Student: How does a binder cover a patch of exposed leucines while also accommodating the charged side chains and backbone groups around it? That is the problem at this site on a BFN domain-containing protein from Lactobacillaceae.

The target sequence is: MKQVAGTILSIDDGTPSFLVTVDQATGKYGFFNTTVSEDKTALASVLDELHNDLAIDLESLRLSELTTCELDAENISLFVFDHVQVDASLESKASAHGLAFVQGNKLHELFHDVKFDAAPVFD

The starting design, a helical minibinder of 84 residues, is: SREEEILRDVLRLVQRAPAMTLEEKVDTVVVYVLLRVLGYEAVQTAGEFRASLGKRVKEFLDALAAGDMDRNIEIFLDIYREVN

Predicted complex (target, then binder):
Amino acid sequence: MKQVAGTILSIDDGTPSFLVTVDQATGKYGFFNTTVSEDKTALASVLDELHNDLAIDLESLRLSELTTCELDAENISLFVFDHVQVDASLESKASAHGLAFVQGNKLHELFHDVKFDAAPVFD
Amino acid sequence: SREEEILRDVLRLVQRAPAMTLEEKVDTVVVYVLLRVLGYEAVQTAGEFRASLGKRVKEFLDALAAGDMDRNIEIFLDIYREVN
């Protein structure tokens, strides 16, 4: 089954944060990922995950960047979204799913394997 | 305008996704245009329209690759109008 990854960029007072998975045992960060359904596209599968798990208002959502990351020694698509209002309710829903918004300056190791076309904002 | 905003998003995204195949780019653009023009419900129910929109989006990407920006813009406006 094909995998796809996603994250959300949020900028608060000029500080970028990203929605990431947090491994409870290691404290390591990752991108959330999901399986691409046979009858859907990669983007549709990620949108379904955001809607079903986090109840994000997809009408306001923008796709900021489309790139790749590495998962289990394979390159997969990484969808970077923005225009999401991050409040206590969203943070609580994210935490219930093992996700958190983490400042970009703590994510250097995670982003080392991501191929950005231009210099990232947090760099 | 709204159509110009969506066009700019699409151009930025397809030009910055060198690892994607043409088919993956087409699929992404179709879903993104449906999301932005009609909303998430249309994304969930658009399976039967995906082939016809996909064909037009492929023409759009072909014009972009050929550097024919007048034709590229013309095709996009036709797609936008068809979705609305």
């Amino acid at each position: 089954m094909k995998q796809v990854a996603g994250t959300i960029l949020s900028i608060d007072d000029g500080t970028p944060s990203f929605l990431v998975t947090v491994d409870q045992a290691t404290g390591k960060y990752g991108f959330f990922n999901t399986t691409v359904s046979e009858d859907k596209t990669a983007l549709a599968s990620v949108l379904d995950e955001l809607h079903n798990d986090l109840a994000i208002d997809l009408e306001s959502l923008r796709l900021s960047e489309l790139t790749t990351c590495e998962l289990d020694a394979e390159n997969i698509s990484l969808f970077v979204f923005d225009h999401v209002q991050v409040d206590a309710s969203l943070e609580s829903k994210a935490s219930a799913h093992g996700l958190a918004f983490v400042q970009g300056n703590k994510l250097h190791e995670l982003f080392h394997d991501v191929k950005f076309d231009a210099a990232p904002v947090f760099d | 305008s709204r159509e110009e905003e969506i066009l700019r998003d699409v151009l930025r995204l397809v030009q910055r996704a060198p690892a994607m195949t043409l088919e993956e780019k087409v699929d992404t653009v179709v879903v993104y245009v449906l999301l932005r023009v009609l909303g998430y419900e249309a994304v969930q129910t658009a399976g039967e329209f995906r082939a016809s929109l996909g064909k037009r989006v492929k023409e759009f990407l072909d014009a972009l690759a050929a550097g024919d920006m007048d034709r590229n813009i013309e095709i996009f406006l036709d797609i936008y109008r068809e979705v609305n």

Tutor: Each round tests substitutions in the incumbent, the best binder design so far. All structures and outcomes here are computed predictions, so real binding may differ.

Student: Round 1 changes Arg16 to Lys and Val37 to Ile. Arg16, in helix 1, forms a salt bridge with target Glu65, while Val37, in helix 2, has no lasting contact. What happens?

Tutor: Predicted affinity is about the same, so the starting design stays. Lys16 keeps the bridge, as its positive charge would suggest, and Ile37 stays off the target. Binder Arg36 stops resting against target Arg62.

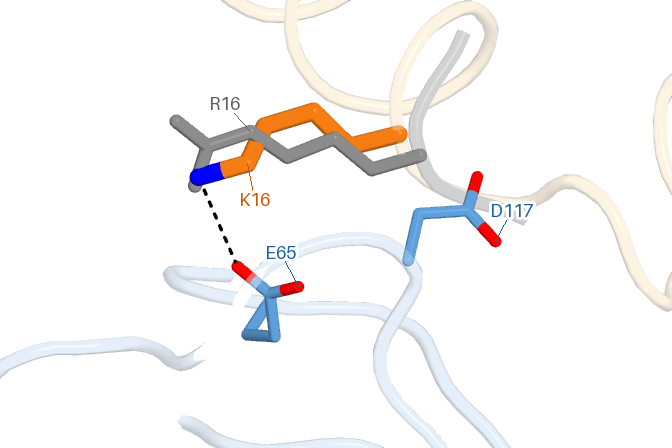
Arg16 to Lys, with the old side chain gray, the new one orange, and target Glu65 and Asp117 blue. The close-ups each come from a single predicted structure, whose polar contacts are dashed; a bond that most other predictions lack is treated as absent in the text.

Student: Round 2 changes Arg16 to His. How much does its bridge to target Glu65 matter?

Tutor: Predicted affinity hardly moves. His16 only grazes target Glu65, Leu66, Asp117 and Ala118, so the bridge seems dispensable.

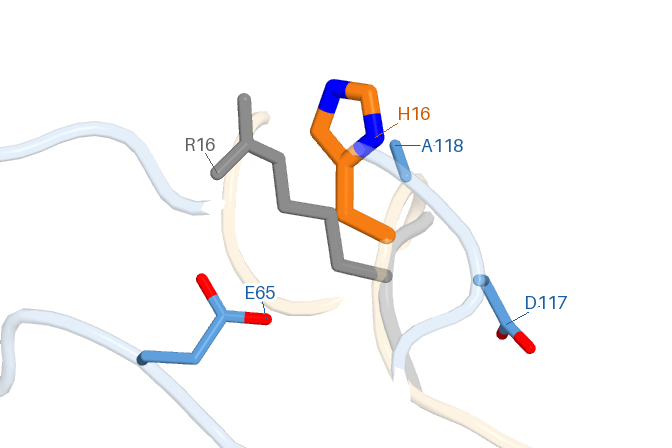
Arg16 to His, with target Glu65, Asp117 and Ala118.

Student: Round 3 changes Asp27 to Asn and Tyr32 to Leu, both in helix 2. Asp27 rests on target Thr41. Tyr32 lies against target Leu63 and hydrogen-bonds to its backbone.

Tutor: Predicted affinity decreases sharply, and the binder can no longer be placed reliably. Leucine lacks both the ring and the hydroxyl of tyrosine, a plausible cause, but this round cannot separate the substitutions.

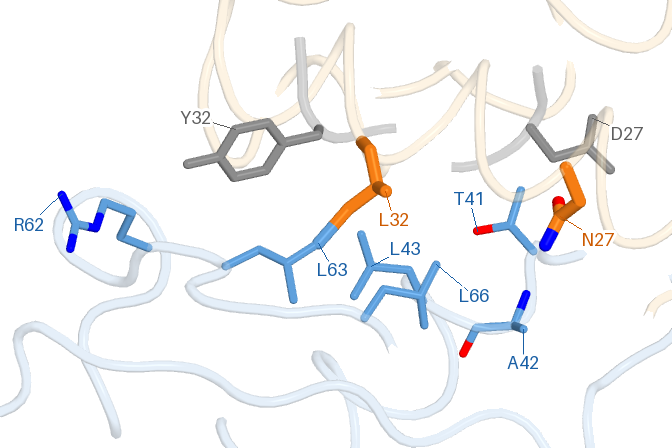
Tyr32 to Leu and Asp27 to Asn, with target Thr41, Leu43 and Leu63.

Student: Round 4 changes Arg36 to Glu. This helix 2 arginine lies against target Arg62, positive beside positive.

Tutor: There is a large decrease in predicted affinity, with no dependable binding arrangement. Charge alone would suggest a gain, so the arginine's long side chain may supply packing that outweighs the repulsion.

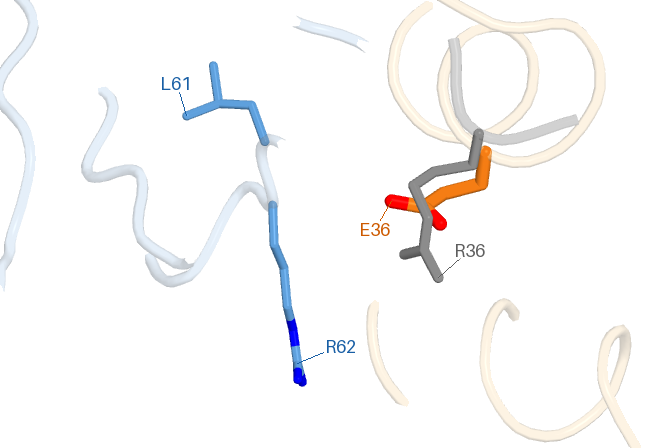
Arg36 to Glu, with target Leu61 and Arg62.

Student: Round 5 pairs Leu35 to Arg with Arg50 to Met. Leu35, in helix 2, sits against target Leu47 and Leu58. Arg50, in helix 3, brushes target Asp39, Lys40 and Thr41.

Tutor: Predicted affinity decreases steeply, and the complex becomes uncertain. Burying a charge among leucines is probably costly, though Met50 may contribute.

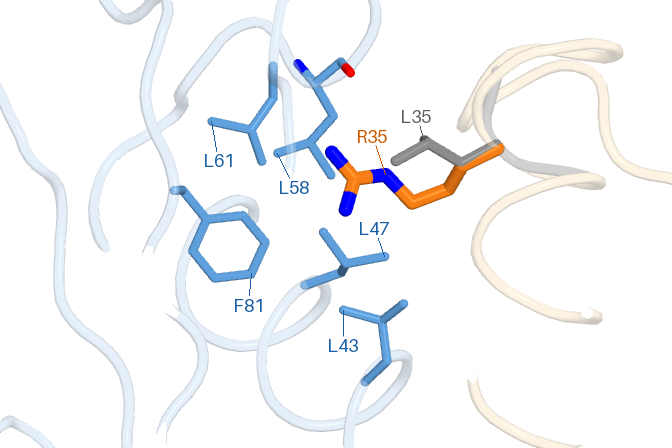
Leu35 to Arg, laid onto the earlier design's pose, with target Leu43, Leu47 and Leu58.

Student: Round 6 changes Arg12 to Glu and Val31 to Ser. From helix 1, Arg12 hydrogen-bonds to the backbone of target Ser64. From helix 2, Val31 nestles against target Thr41, Leu43 and Ala44.

Tutor: The pair greatly decreases predicted affinity and leaves no trustworthy placement. A charged glutamate side chain cannot donate that hydrogen bond, and serine offers less nonpolar surface than valine. Either could be responsible.

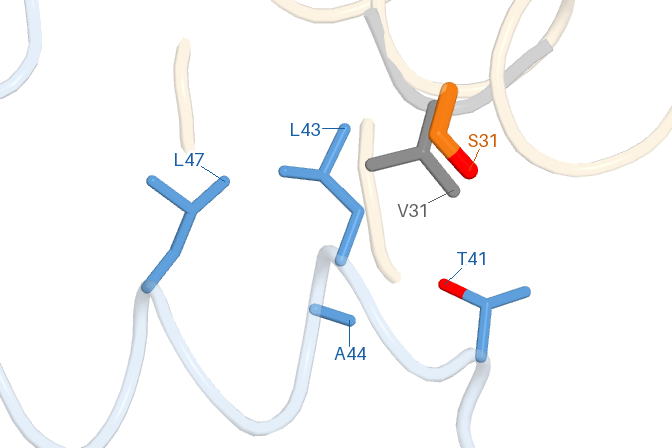
Val31 to Ser, with target Thr41, Leu43 and Ala44.

Student: Round 7 changes Tyr32 to Phe, keeping the ring that meets target Leu63 and removing the hydroxyl.

Tutor: Predicted affinity decreases sharply, and the binder's position is unresolved. With only the hydroxyl missing, its hydrogen bond to the backbone of target Leu63 looks important. Covering a polar backbone group without giving it a partner is generally costly.

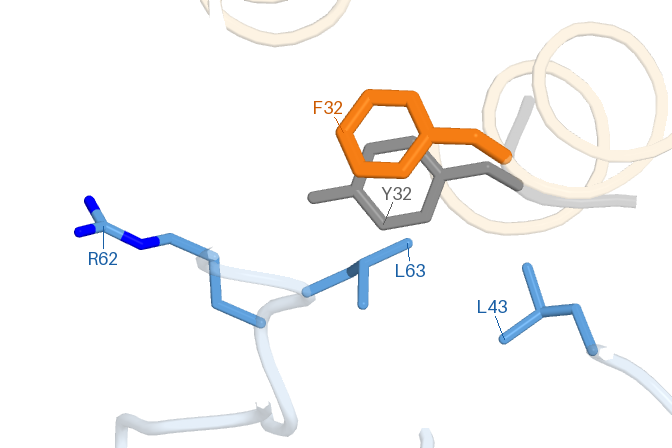
Tyr32 to Phe, with target Leu43, Arg62 and Leu63.

Student: Round 8 changes Thr28 to Tyr in helix 2. The threonine only skims target Leu43, Leu63, Leu66 and Phe79.

Tutor: A large decrease in predicted affinity follows, without a credible complex. Light contact need not mean spare room, and tyrosine is probably too bulky here.

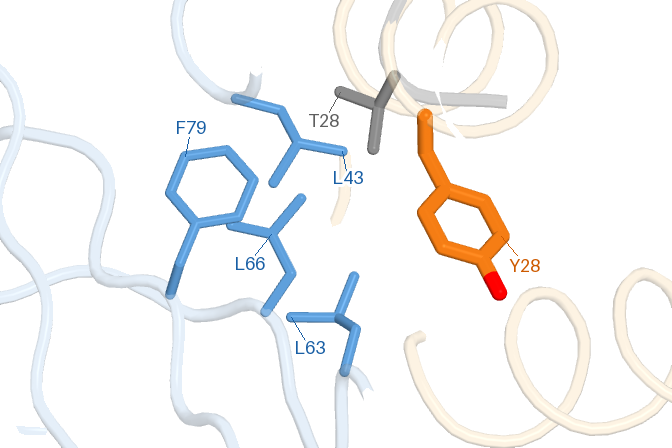
Thr28 to Tyr, with target Leu43, Leu63, Leu66 and Phe79.

Student: Round 9 changes Tyr40 to Lys in helix 3. Tyr40 lies across target Leu47, Asp48, His51 and Leu58, and hydrogen-bonds to Asp48.

Tutor: Predicted affinity decreases greatly. Lys40 merely grazes target Leu58 and Glu59, while binder Val43 settles against target Leu47 and Asp48. That apparently cannot replace the broad ring and its hydrogen bond.

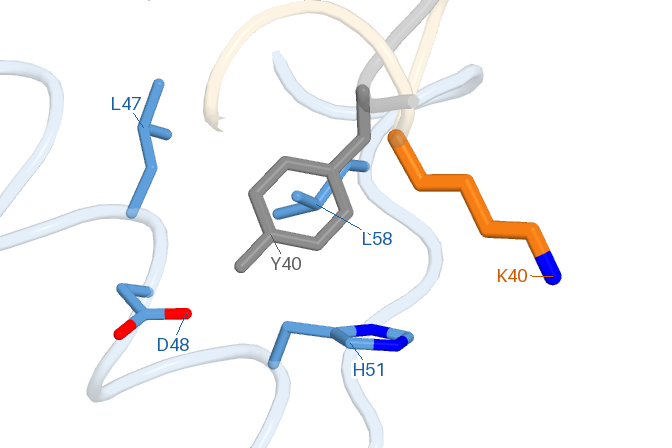
Tyr40 to Lys, with target Leu47, Asp48, His51 and Leu58.

Student: Round 10 combines Val31 to Ser with Val43 to Leu. Val31 meets target Thr41, Leu43 and Ala44, while Val43, in helix 3, just reaches that alanine.

Tutor: Predicted affinity decreases steeply, and no reliable arrangement emerges. Both designs containing Ser31 fare badly, which points toward the valine's packing, although neither isolates it.

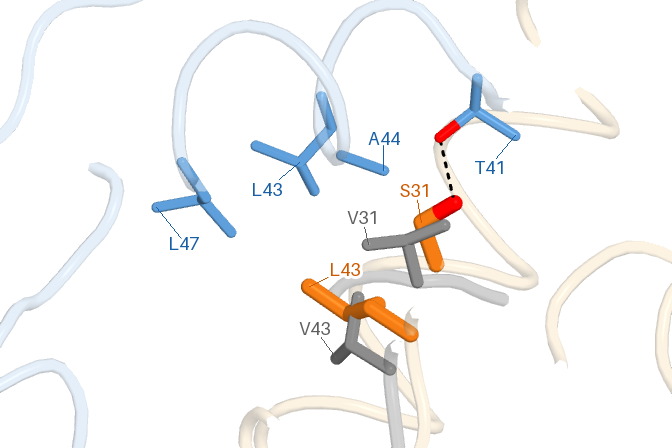
Val31 to Ser and Val43 to Leu, with target Thr41, Leu43, Ala44 and Leu47.

Student: Round 11 tries Tyr32 to Leu alone, replacing the ring and hydroxyl that engage target Leu63.

Tutor: The decrease in predicted affinity is large, and the placement is again uncertain. This substitution is therefore enough to do the damage seen in round 3, with or without Asn27.

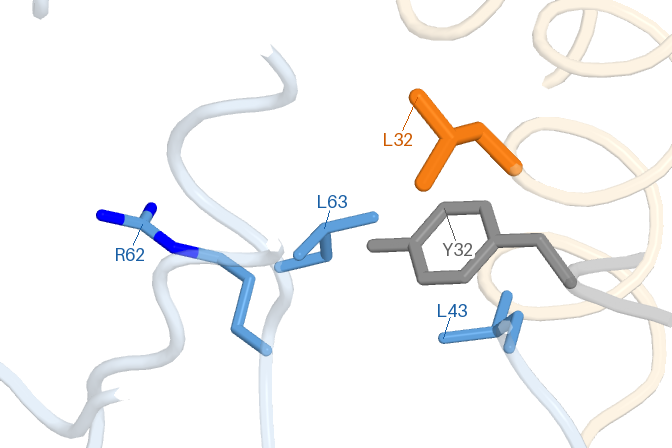
Tyr32 to Leu, with target Leu43, Arg62 and Leu63.

Student: Round 12 changes Ala19 to Gly in the loop between helices 1 and 2. The alanine lightly touches target Thr68.

Tutor: Predicted affinity increases greatly, making this the new incumbent. Gly19 has no persistent contact, but binder Pro18 now rests on target Thr67 and Thr68, and binder Arg16 gains a salt bridge to target Asp117. Binder Arg12 loses its bond to target Ser64, and binder Tyr40 its packing against target Leu47. Glycine permits backbone angles that alanine disfavors, which may let the loop fit better.

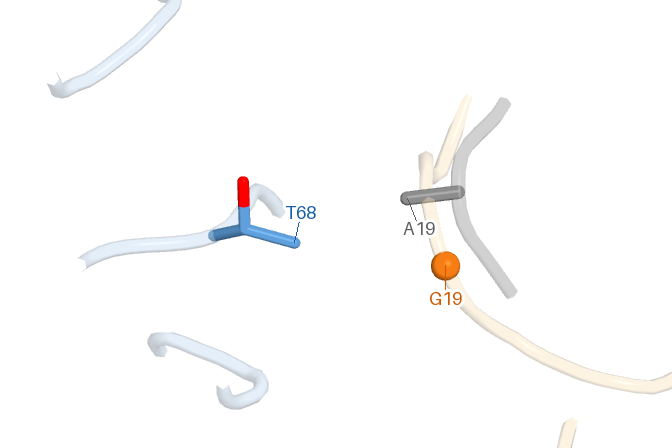
Ala19 to Gly, with target Thr68.

Student: Round 13 changes Tyr32 to Met. In this incumbent, the tyrosine contacts target Leu43 and Leu63 and keeps its backbone hydrogen bond.

Tutor: Predicted affinity decreases sharply, leaving the complex unresolved. Methionine, leucine and phenylalanine are all hydrophobic and all lack the hydroxyl, so nonpolar contact alone seems insufficient here.

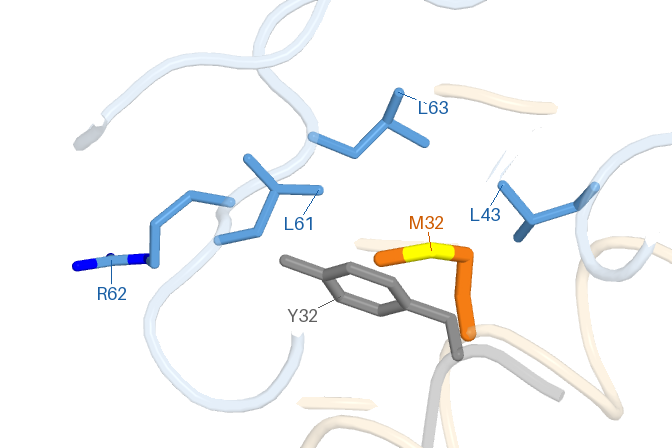
Tyr32 to Met, with target Leu43, Leu61, Arg62 and Leu63.

Student: Round 14 tries Arg16 to Lys alone, now that the arginine bridges to target Glu65 and Asp117 and leans on the latter.

Tutor: Predicted affinity is essentially unchanged, and the incumbent stays. Lys16 holds no steady contact, suggesting that these bridges add little, perhaps because water competes for the charges.

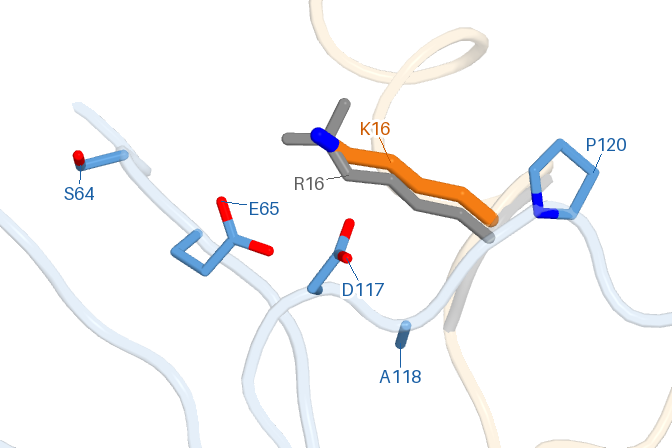
Arg16 to Lys, with target Ser64, Glu65 and Asp117.

Student: Round 15 changes Glu24 to Leu and Arg36 to Val, both in helix 2. Glu24 forms a salt bridge with target Lys2, and Arg36 lies along target Arg62.

Tutor: Predicted affinity decreases. Leu24 only brushes target Ala42 and Ser77, and Val36 loses touch with the target. In the binder's loop, Met20 gains contact with target Thr67 while Pro18 leaves target Thr68. Losing either the bridge or the arginine's packing could explain the result.

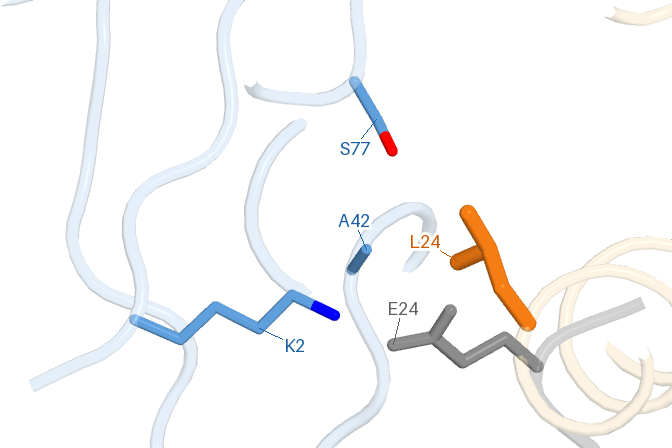
Glu24 to Leu, with target Lys2, Ala42 and Ser77.

Student: Round 16 changes Glu3 to Lys in helix 1 and Val26 to Leu in helix 2. Neither original residue consistently touches the target.

Tutor: Predicted affinity increases, and both substitutions pass into the incumbent. The new residues also stay off the target, though binder Tyr40 regains its contact with target Leu47. The effect may be indirect, and the contacts do not show which substitution matters or why.

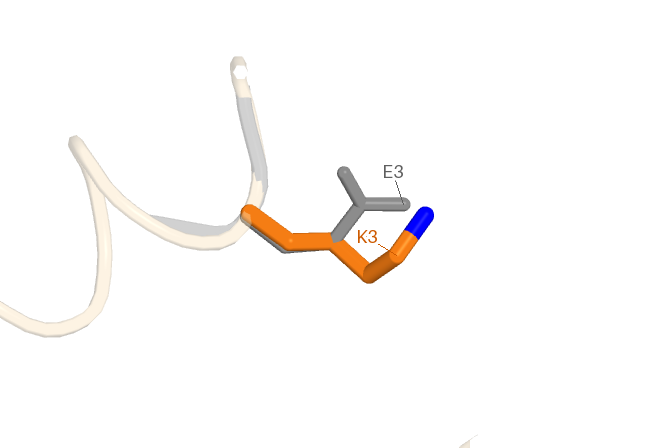
Glu3 to Lys, with no target residue near enough to draw.

Student: Round 17 changes Arg16 to Tyr and Arg36 to Glu. Here Arg16 bridges to target Glu65, and Arg36 still rests against target Arg62.

Tutor: Together they decrease predicted affinity. Tyr16 lies on target Pro120, while Glu36 only skims target Leu58, Glu59 and Leu61. Position 16 tolerates other substitutions and Glu36 is harmful alone in round 4, so losing Arg36 is the likelier cause, though Tyr16 may contribute.

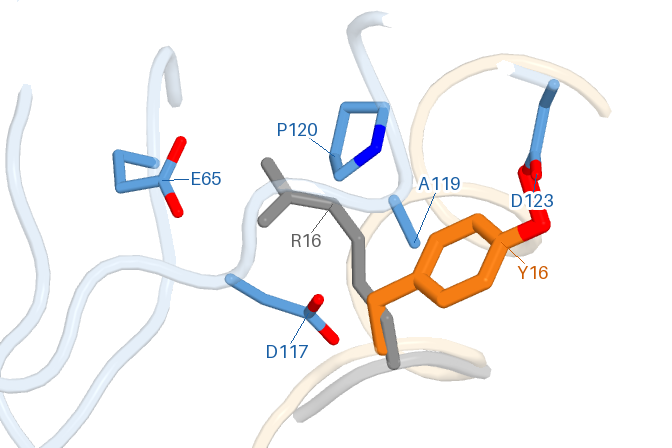
Arg16 to Tyr, with target Glu65, Asp117 and Pro120.

Student: Round 18 changes Lys3 to Arg, at a helix 1 position with no lasting target contact.

Tutor: Predicted affinity stays level, so Lys3 remains. Arg3 makes no regular contact either, and the two positive side chains appear interchangeable.

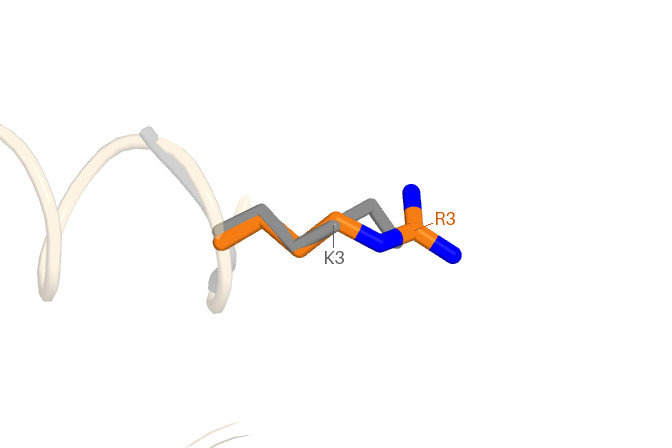
Lys3 to Arg, with no target residue near enough to draw.

Student: Which design is best overall?

Tutor: It carries Ala19 to Gly, Glu3 to Lys and Val26 to Leu. Its interface is modelled with confidence, and its predicted affinity is far above that of the starting design.

Its sequence is: SRKEEILRDVLRLVQRAPGMTLEEKLDTVVVYVLLRVLGYEAVQTAGEFRASLGKRVKEFLDALAAGDMDRNIEIFLDIYREVN

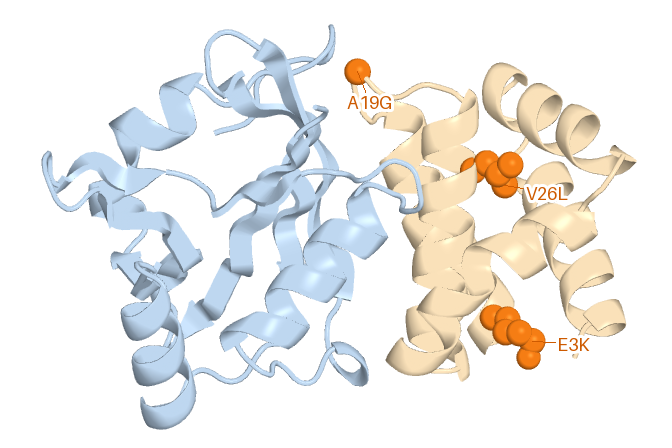
The final complex, with the target pale blue, the binder pale orange, and side chains that differ from the start as orange spheres.

Student: So what does this target want from a binder?

Tutor: The predictions favor a nonpolar face with well-placed hydrogen bonds. The clearest requirement is binder Tyr32, with its ring against target Leu43 and Leu63 and its hydroxyl reaching the Leu63 backbone. Binder Tyr40 similarly covers target Leu47, His51 and Leu58 while bonding to Asp48. Binder Val31 and Leu35 appear to need hydrophobic side chains, although that evidence comes from paired substitutions.

Around this core, the predictions favor glycine at binder position 19, which may help Pro18 reach target Thr67 and Thr68, and arginine at position 36 despite the neighboring positive charge. Binder Lys3 and Leu26 are favored as a pair, Glu24 may be worth keeping for its bridge to target Lys2, and position 16 accepts lysine or histidine.

On the binder, they argue against removing the Tyr32 hydroxyl, trading Tyr40 for lysine, crowding position 28 with a large ring, reversing the charge at position 36, and probably putting polar side chains at positions 31 and 35.